Editing a nanobody against a bacterial superoxide dismutase family protein

The target was a superoxide dismutase family protein from an Oscillospiraceae bacterium, possibly a single domain of it: MFVNMTKYAFMEQERAVLYADMNSTDGSGGINGGVFVFNLPEGLYFALELSGLPENSVLPFHVHEGTFCKKAGEKALILPDVSSDSRGNASMQFFIDNAPLWEISGKVIMLHESADGKEPEIACGVLTRIL

The starting binder was this nanobody, numbered sequentially along its chain: QVQLQESGGGLVQAGGSLRLSCAASGRHLIIFNTGWYRQAPGKERELVATIDMLDNTYYADSVRGRFTIARDNAKNTVYLQMNSLNPEDTAVYYCNAEALSFRSGELEDYWGQGTQVTVSS

Folding the sequences together gives this model.
């Protein structure tokens, strides 16, 4: 890809993008998709697309301490719940202004199911800088 | 793939106005930056204006104060309002969209076919 130098100079100033490749925690391959985090002047802009989710569900969504999905630690950042449609898909965008990018870069992002006060882990990815 | 549709070009007298439209969409992608470039005969393509997902804007010095870029999320369309046009604004205007794939994390750069703007003196 060729980037115009004028556009690059203003677009690349202090901006970064994280990407998490999201996959089922049980190895089934049933849940997949991606999460982007854009470091914008106003804060962090999240965009996600997920498939294979429980249908018509509201799912807890968090960044956790740790750098590996199998060794995720305590919740580091509570995000808006992910809502799935009747086909088990979610497409959401939202803004966070209460955490800087460096607090989440390299950390685990986790999707949970909600059942009787329990939040079993169902999908996970690692937020990796791609820009 | 991103599909771009440009419209709104044409012939206008100096001092007049035109409004360009760029509708951009694609499957399994997020379009995070949209804008216009222009290319006059014998010149290199140059950036005119951009807008991101939170409506942060950039304008080239040559158009600042005369051109306004805005987005209508309901229509997935970005508009360039061009006021106080002069003959030096005559060019083919190209819509550009930058997108990232949710499936791969890969960056893609997409261009429209271009729309002619001609400003007569």
């Amino acid at each position: 890809m060729f980037v115009n130098m004028t556009k690059y100079a203003f677009m690349e100033q202090e901006r970064a993008v994280l990407y998490a490749d999201m996959n089922s925690t049980d190895g089934s391959g049933g849940i997949n998709g991606g999460v982007f985090v854009f470091n914008l002047p106003e804060g962090l802009y999240f965009a996600l697309e997920l498939s294979g989710l429980p249908e018509n569900s509201v799912l807890p969504f968090h960044v956790h301490e740790g750098t590996f999905c199998k060794k995720a630690g305590e919740k580091a950042l509570i995000l808006p719940d992910v809502s799935s449609d009747s086909r088990g898909n979610a497409s959401m965008q939202f803004f966070i202004d209460n955490a800087p990018l460096w607090e989440i870069s390299g950390k685990v992002i986790m999707l949970h199911e909600s059942a009787d006060g329990k939040e079993p882990e169902i999908a996970c990815g690692v937020l990796t800088r791609i820009l | 793939q991103v599909q771009l549709q440009e419209s709104g070009g044409g012939l206008v007298q100096a001092g007049g106005s035109l409004r360009l439209s760029c509708a951009a969409s694609g499957r399994h992608l997020i379009i995070f930056n949209t804008g216009w470039y222009r290319q006059a005969p014998g010149k290199e393509r140059e950036l005119v204006a951009t807008i991101d997902m939170l409506d942060n804007t950039y304008y080239a010095d040559s158009v600042r104060g005369r051109f306004t870029i805005a987005r209508d999320n309901a229509k997935n369309t970005v508009y360039l309002q061009m006021n106080s046009l002069n003959p030096e604004d005559t060019a083919v205007y190209y819509c550009n969209a930058e997108a990232l794939s949710f499936r791969s994390g890969e960056l893609e750069d997409y261009w429209g076919q271009g729309t002619q703007v001609t400003v007569s003196s």

Structures and outcomes alike were computed rather than measured, so every statement about binding rests on a predicted interface.

The first variant combined Y58F in CDR2 with F102I in CDR3, and predicted affinity decreased sharply from the starting design, which remained the baseline. Y58 had rested on the target's T6 and F10. F102 had lain against target G34, F36, A47, L48 and E49, with a backbone hydrogen bond to Y19. The variant could not be placed reliably. Isoleucine may cover that patch poorly compared with a flat ring, but the lost hydroxyl at 58 could also have mattered.

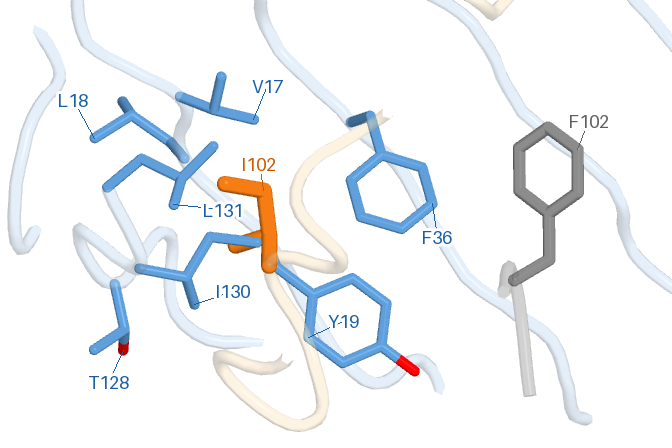
F102I laid onto the earlier pose near target Y19, F36 and I130, with the old side chain gray, the new one orange and target residues blue. Dashes in these pictures mark polar contacts in a single prediction; the description keeps to bonds found in a majority of the models.

L54E in CDR2 with S101A in CDR3 was predicted to diminish binding greatly. L54 had sat among the target's L40, E42, Y45 and F95, whereas the glutamate only grazed F10 in a shifted pose. Position 101 brushed target Y19 and F36 both before and after. A carboxylate facing a mostly hydrophobic patch with an acid already in it seemed the likelier problem.

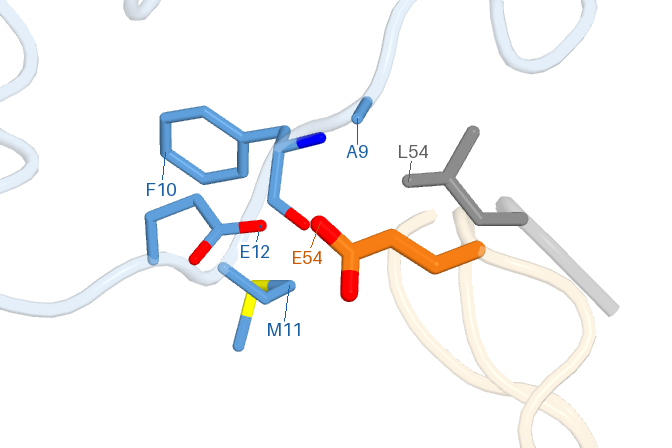
L54E near target A9, F10, M11 and E12, with the old binder laid onto the new pose.

With S101D and F102M, predicted affinity fell steeply and no dependable pose emerged. These edits put a charge beside the target's Y19 and F36 and exchanged the well-seated ring at 102 for a flexible chain. Either could have unsettled CDR3.

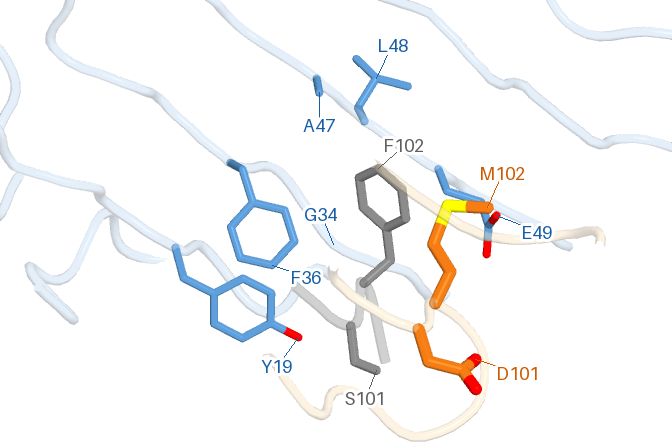
F102M and S101D laid onto the earlier pose near target Y19, F36 and E49.

The CDR3 pair N96D and L100Q was also predicted to diminish binding heavily, leaving the binder's placement uncertain. N96 had hydrogen-bonded to target K7, which an aspartate might in principle still do. L100 had leaned on target F36 and F38, so a polar amide against those rings was the more obvious suspect, though it was not tested alone.

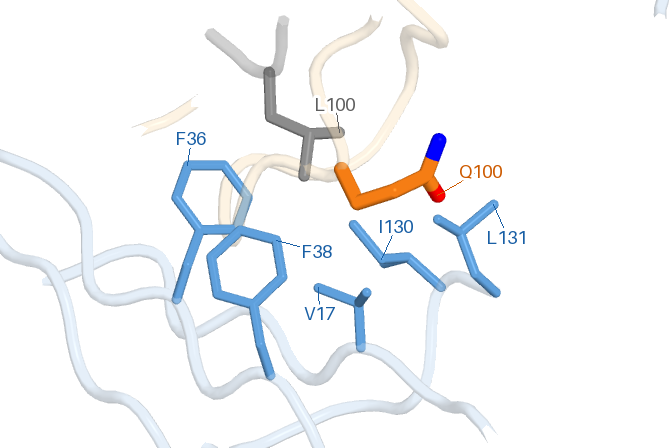
L100Q laid onto the earlier pose near target F36, F38 and I130.

M53I, a single CDR2 edit, brought a large decrease in predicted affinity. The methionine had fitted against the target's F38 and Y45, and with isoleucine the model found no convincing arrangement. Both are hydrophobic, so this site probably depended on methionine's reach and unbranched shape.

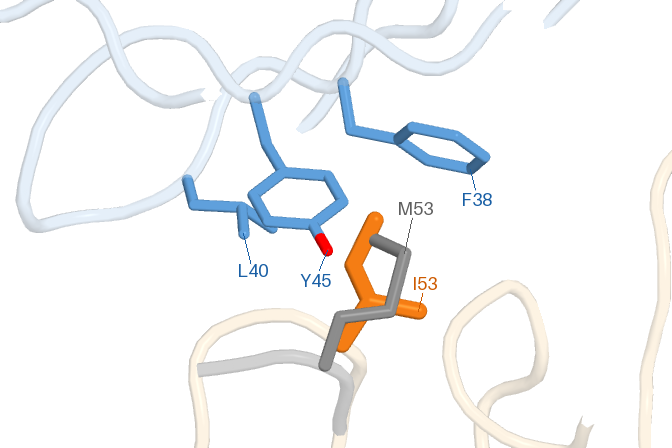
M53I laid onto the earlier pose near target F38, L40 and Y45.

F32I in CDR1 was predicted to boost binding and became the baseline. The isoleucine touched target F38 just as the phenylalanine had, but the pose moved and the binder's E98 lost its packing and salt bridge with target K7. Those contacts did not explain the gain; perhaps the smaller side chain let the binder settle more comfortably.

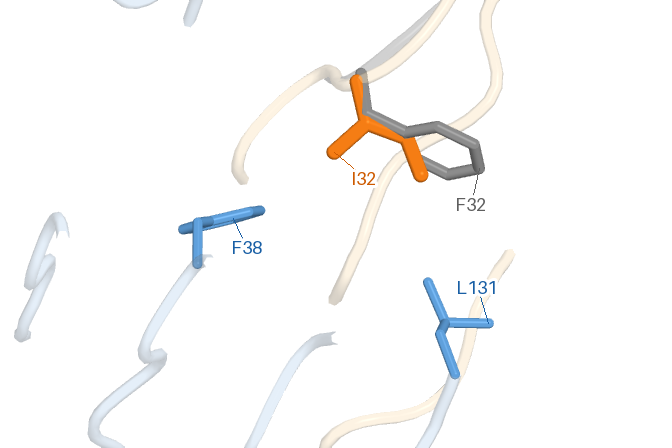
F32I near target F38 and L131, with the old binder laid onto the new pose.

Predicted affinity decreased with L29G in CDR1. In the baseline, L29 shared a backbone hydrogen bond with target M1, but the glycine kept no consistent contact. The pose shifted, and although the binder's F102 gained target G34 and its R103 a backbone hydrogen bond to Y19, the variant was dropped. Since the lost bond needed no side chain, glycine may have acted by loosening the loop.

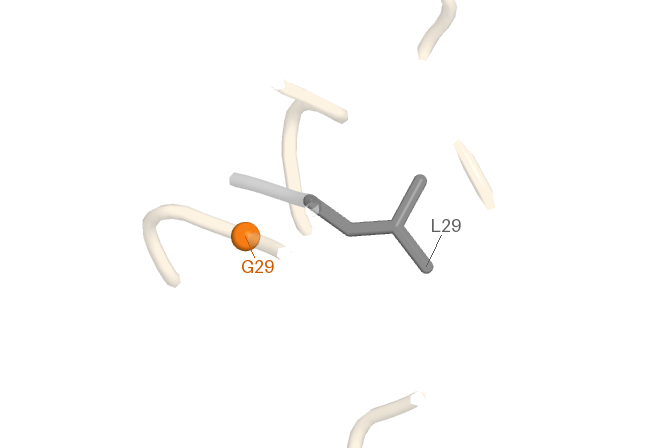
L29G, with no target residue close enough to be drawn.

S101D together with G105Y in CDR3 lowered predicted affinity drastically. Both original residues had skimmed target Y19 and F36, and G105 also I130. The variant had no trustworthy pose. A tyrosine may have been too bulky for a glycine's place in the loop, but the aspartate had now appeared in two variants that could not be placed.

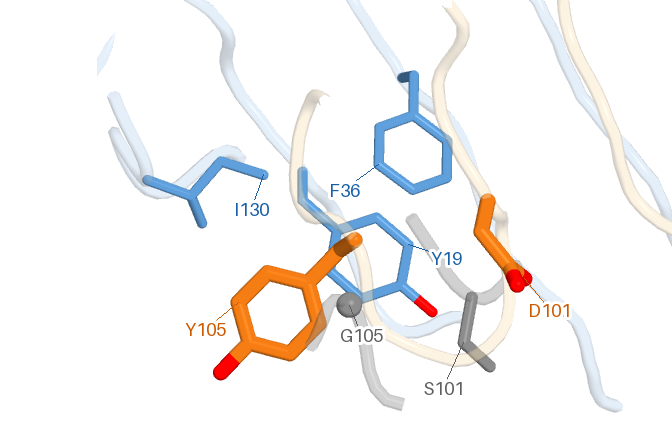
G105Y and S101D near target Y19, F36 and I130.

The CDR1 edits H28N and I30W were predicted to diminish binding severely. H28's hydrogen bond to target E49 gave way to one involving the backbone. I30 had touched target V3, F36 and F38, while the tryptophan left V3 and added Y45 and A47. The pose shifted, with the same CDR3 gains seen for L29G. Broader contact was evidently not enough: the indole may have crowded the site, or the histidine may have been missed.

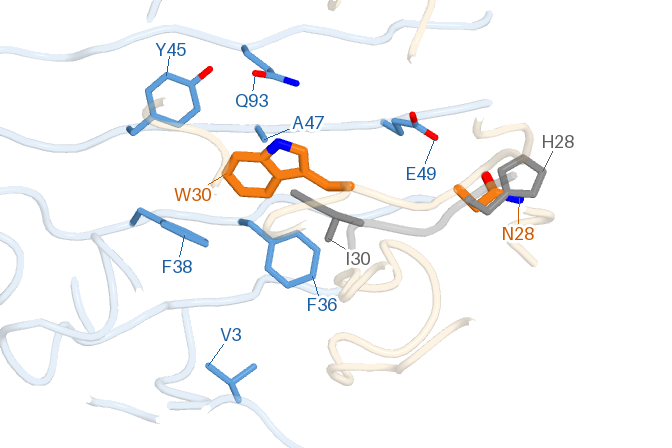
I30W and H28N near target F36, F38, Y45 and E49.

F102S with S104D in CDR3 produced another steep drop in predicted affinity, with no reliable complex. Serine could hardly replace the ring that had covered target F36, A47, L48 and E49. The aspartate, meanwhile, added charge where S104 had lightly touched target Y19.

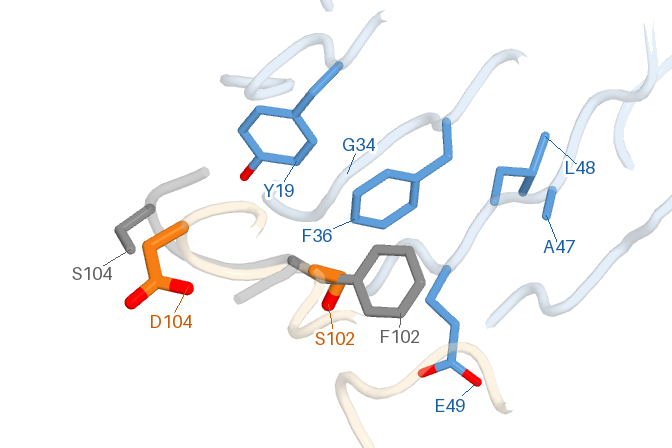
F102S and S104D near target Y19, F36 and E49.

For D52F in CDR2 plus F102L, predicted affinity decreased greatly. D52's salt bridge to target R15 was exchanged for phenylalanine contacts with K7 and M11. L102 still reached target F36, L48 and E49, but lost A47 and the backbone hydrogen bond to Y19. In the shifted pose the binder's I30, N33 and Y37 picked up target A47, K7 and N4, respectively, which apparently did not make up for the losses.

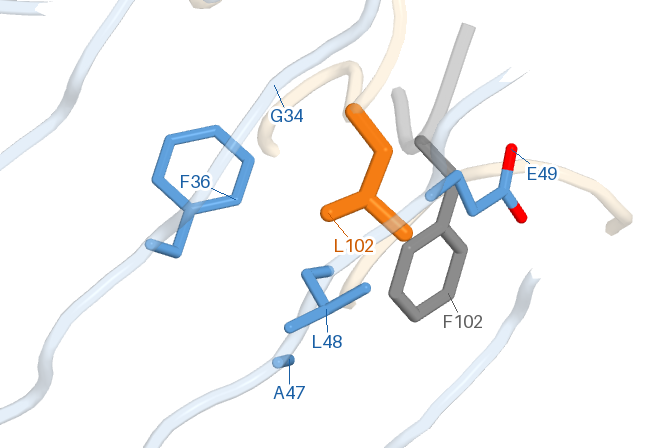
F102L near target F36, A47, L48 and E49, with the old binder laid onto the new pose.

L100I alone was predicted to diminish binding by a wide margin. Leucine had touched both F36 and F38 on the target, whereas isoleucine kept F36 and traded F38 for I130. The two are isomers, so the result pointed to shape: branching nearer the backbone seemed to keep the side chain from spanning both rings.

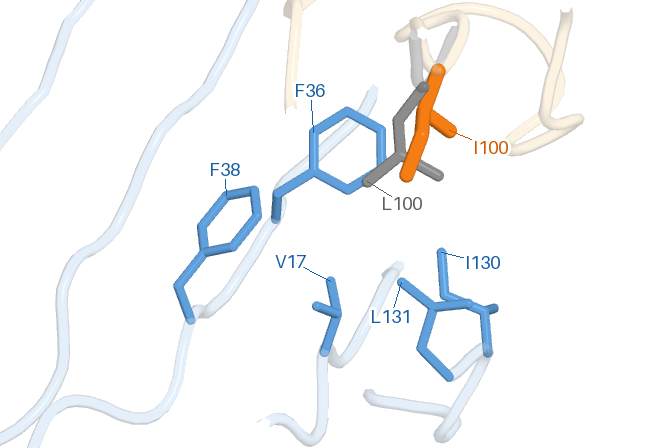
L100I near target F36, F38 and I130.

I30L with S104T increased predicted affinity, and both edits entered the baseline. Position 30 gave up target V3 and F36, kept F38 and gained A47, while T104 made a backbone hydrogen bond to target Y19. As the pose adjusted, the binder's E98 recovered its salt bridge to target K7, its Y37 hydrogen-bonded to the same lysine, and its L54 settled against target Y45. The benefit may have come from this general reseating and could not be assigned to either edit.

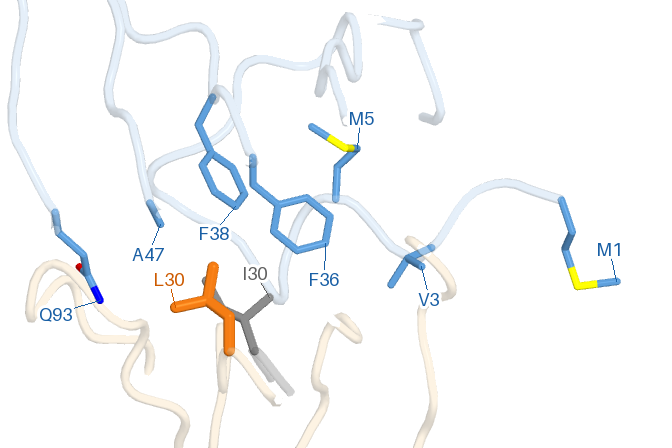
I30L near target V3, F36, F38 and A47.

N33L in CDR1 and L54F were together predicted to boost binding, giving a new baseline. L33 lay against target K7 and Y8 as the asparagine had, now with a nonpolar surface suited to the lysine's stem and the tyrosine's ring. F54 kept the leucine's contacts with target F10, L40 and Y45 and extended to F38. Better hydrophobic packing at one or both sites plausibly outweighed the hydrogen bonds lost by the binder's Y37 and T104.

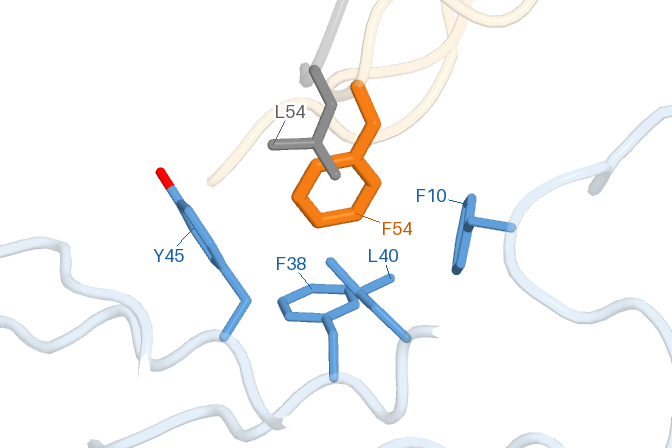
L54F among target F10, F38, L40 and Y45.

N56P in CDR2 with G105N decreased predicted affinity. N56 had rested on target A9, and the proline made no lasting contact. N105 pressed more closely on target Y19, F36 and I130 than the glycine had, but the binder's F102 lost its backbone hydrogen bond with target G34. Either edit could have strained its loop, since both restrict the backbone.

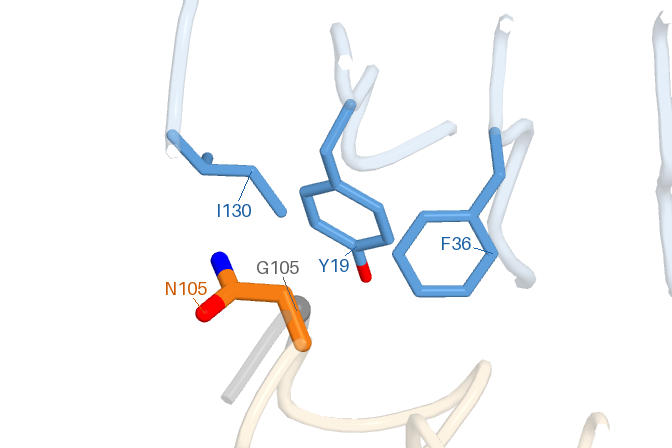
G105N near target Y19, F36 and I130.

L33I and F102Y left predicted affinity essentially unchanged, so the baseline stayed. I33 kept target K7 and Y8, and the binder's Y37 regained its hydrogen bond to K7. Y102 covered the same patch as the phenylalanine and held the backbone bond to target Y19, although the bond to G34 became a simple packing contact. Set beside the earlier edits at 102, this suggested that the aromatic ring was what mattered.

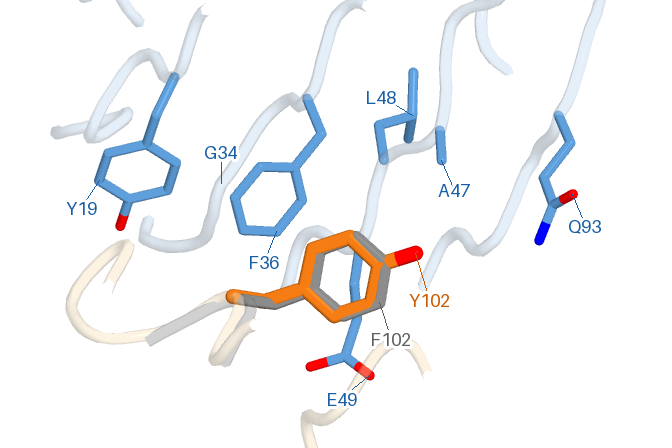
F102Y near target Y19, G34, F36 and E49.

F54T with R103K in CDR3 was predicted to diminish binding. Threonine only brushed target F10 and L40, losing the ring's hold on F38 and Y45. K103 preserved the backbone hydrogen bond to target Y19 but not arginine's bond to N32. Each edit removed something, and both may have contributed.

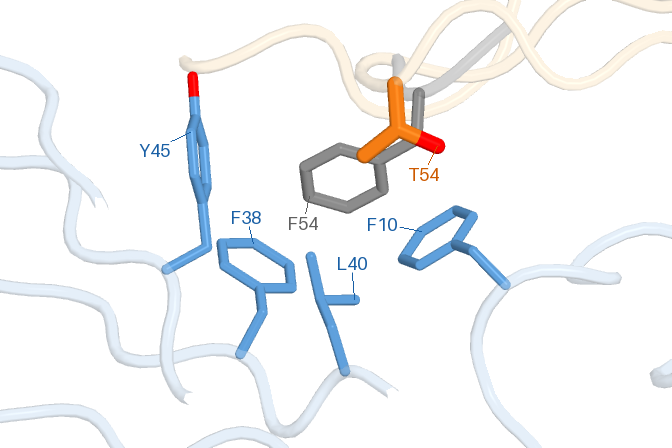
F54T near target F10, F38, L40 and Y45.

S101K made no appreciable difference to predicted affinity and was not kept. Like the serine, the lysine made only glancing contact with target Y19 and F36. The binder's T104 regained its backbone hydrogen bond to Y19, while its F102 lost the one to G34. A long, positive side chain was tolerated here, probably because it could stay largely in solvent.

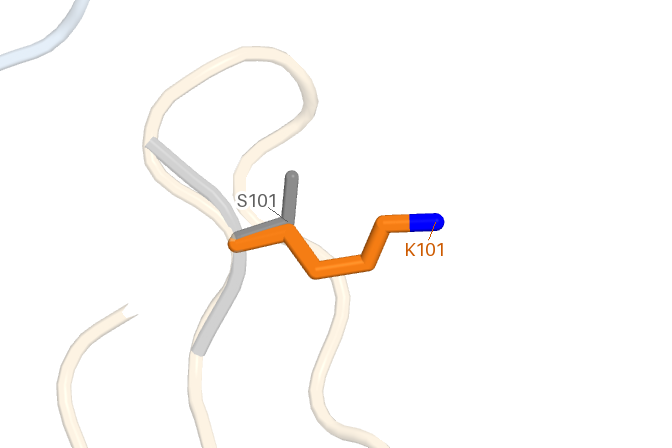
S101K, with no target residue close enough to be drawn.

The best design overall carried I30L, F32I, N33L, L54F and S104T. Its interface was modelled with confidence, and its predicted affinity was far above that of the start. Its sequence was: QVQLQESGGGLVQAGGSLRLSCAASGRHLLIILTGWYRQAPGKERELVATIDMFDNTYYADSVRGRFTIARDNAKNTVYLQMNSLNPEDTAVYYCNAEALSFRTGELEDYWGQGTQVTVSS

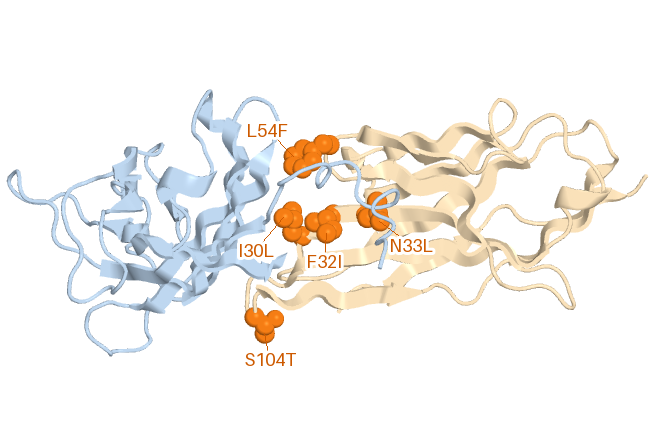
The whole final complex, with the target pale blue, the binder pale orange and side chains that differ from the start as orange spheres.

The predictions favored a binder that covered the target's exposed strand residues, especially F36 and F38, with hydrophobic side chains of the right shape. Binder L30, I32, M53, F54 and L100 all converged on target F38. Single edits supported isoleucine over phenylalanine at 32, but argued against isoleucine at 53 and 100. Paired edits favored a large hydrophobe at 54, for target F10, L40 and Y45, and an aromatic ring at 102, over target F36 and A47 to E49. They also supported leucine at 30 and leucine or isoleucine at 33.

Around this core, the favored design kept polar links from binder H28 to target E49, from E98 to K7 and Y8, and from F102 and R103 to Y19, G34 and N32. Position 101 had some latitude, though both variants with aspartate there fared badly. The predictions disfavored glycine at 29 and, with less certainty because the edits came in pairs, polar residues at 54, 100 or 102, tryptophan at 30, proline at 56 and the larger residues tried in place of G105.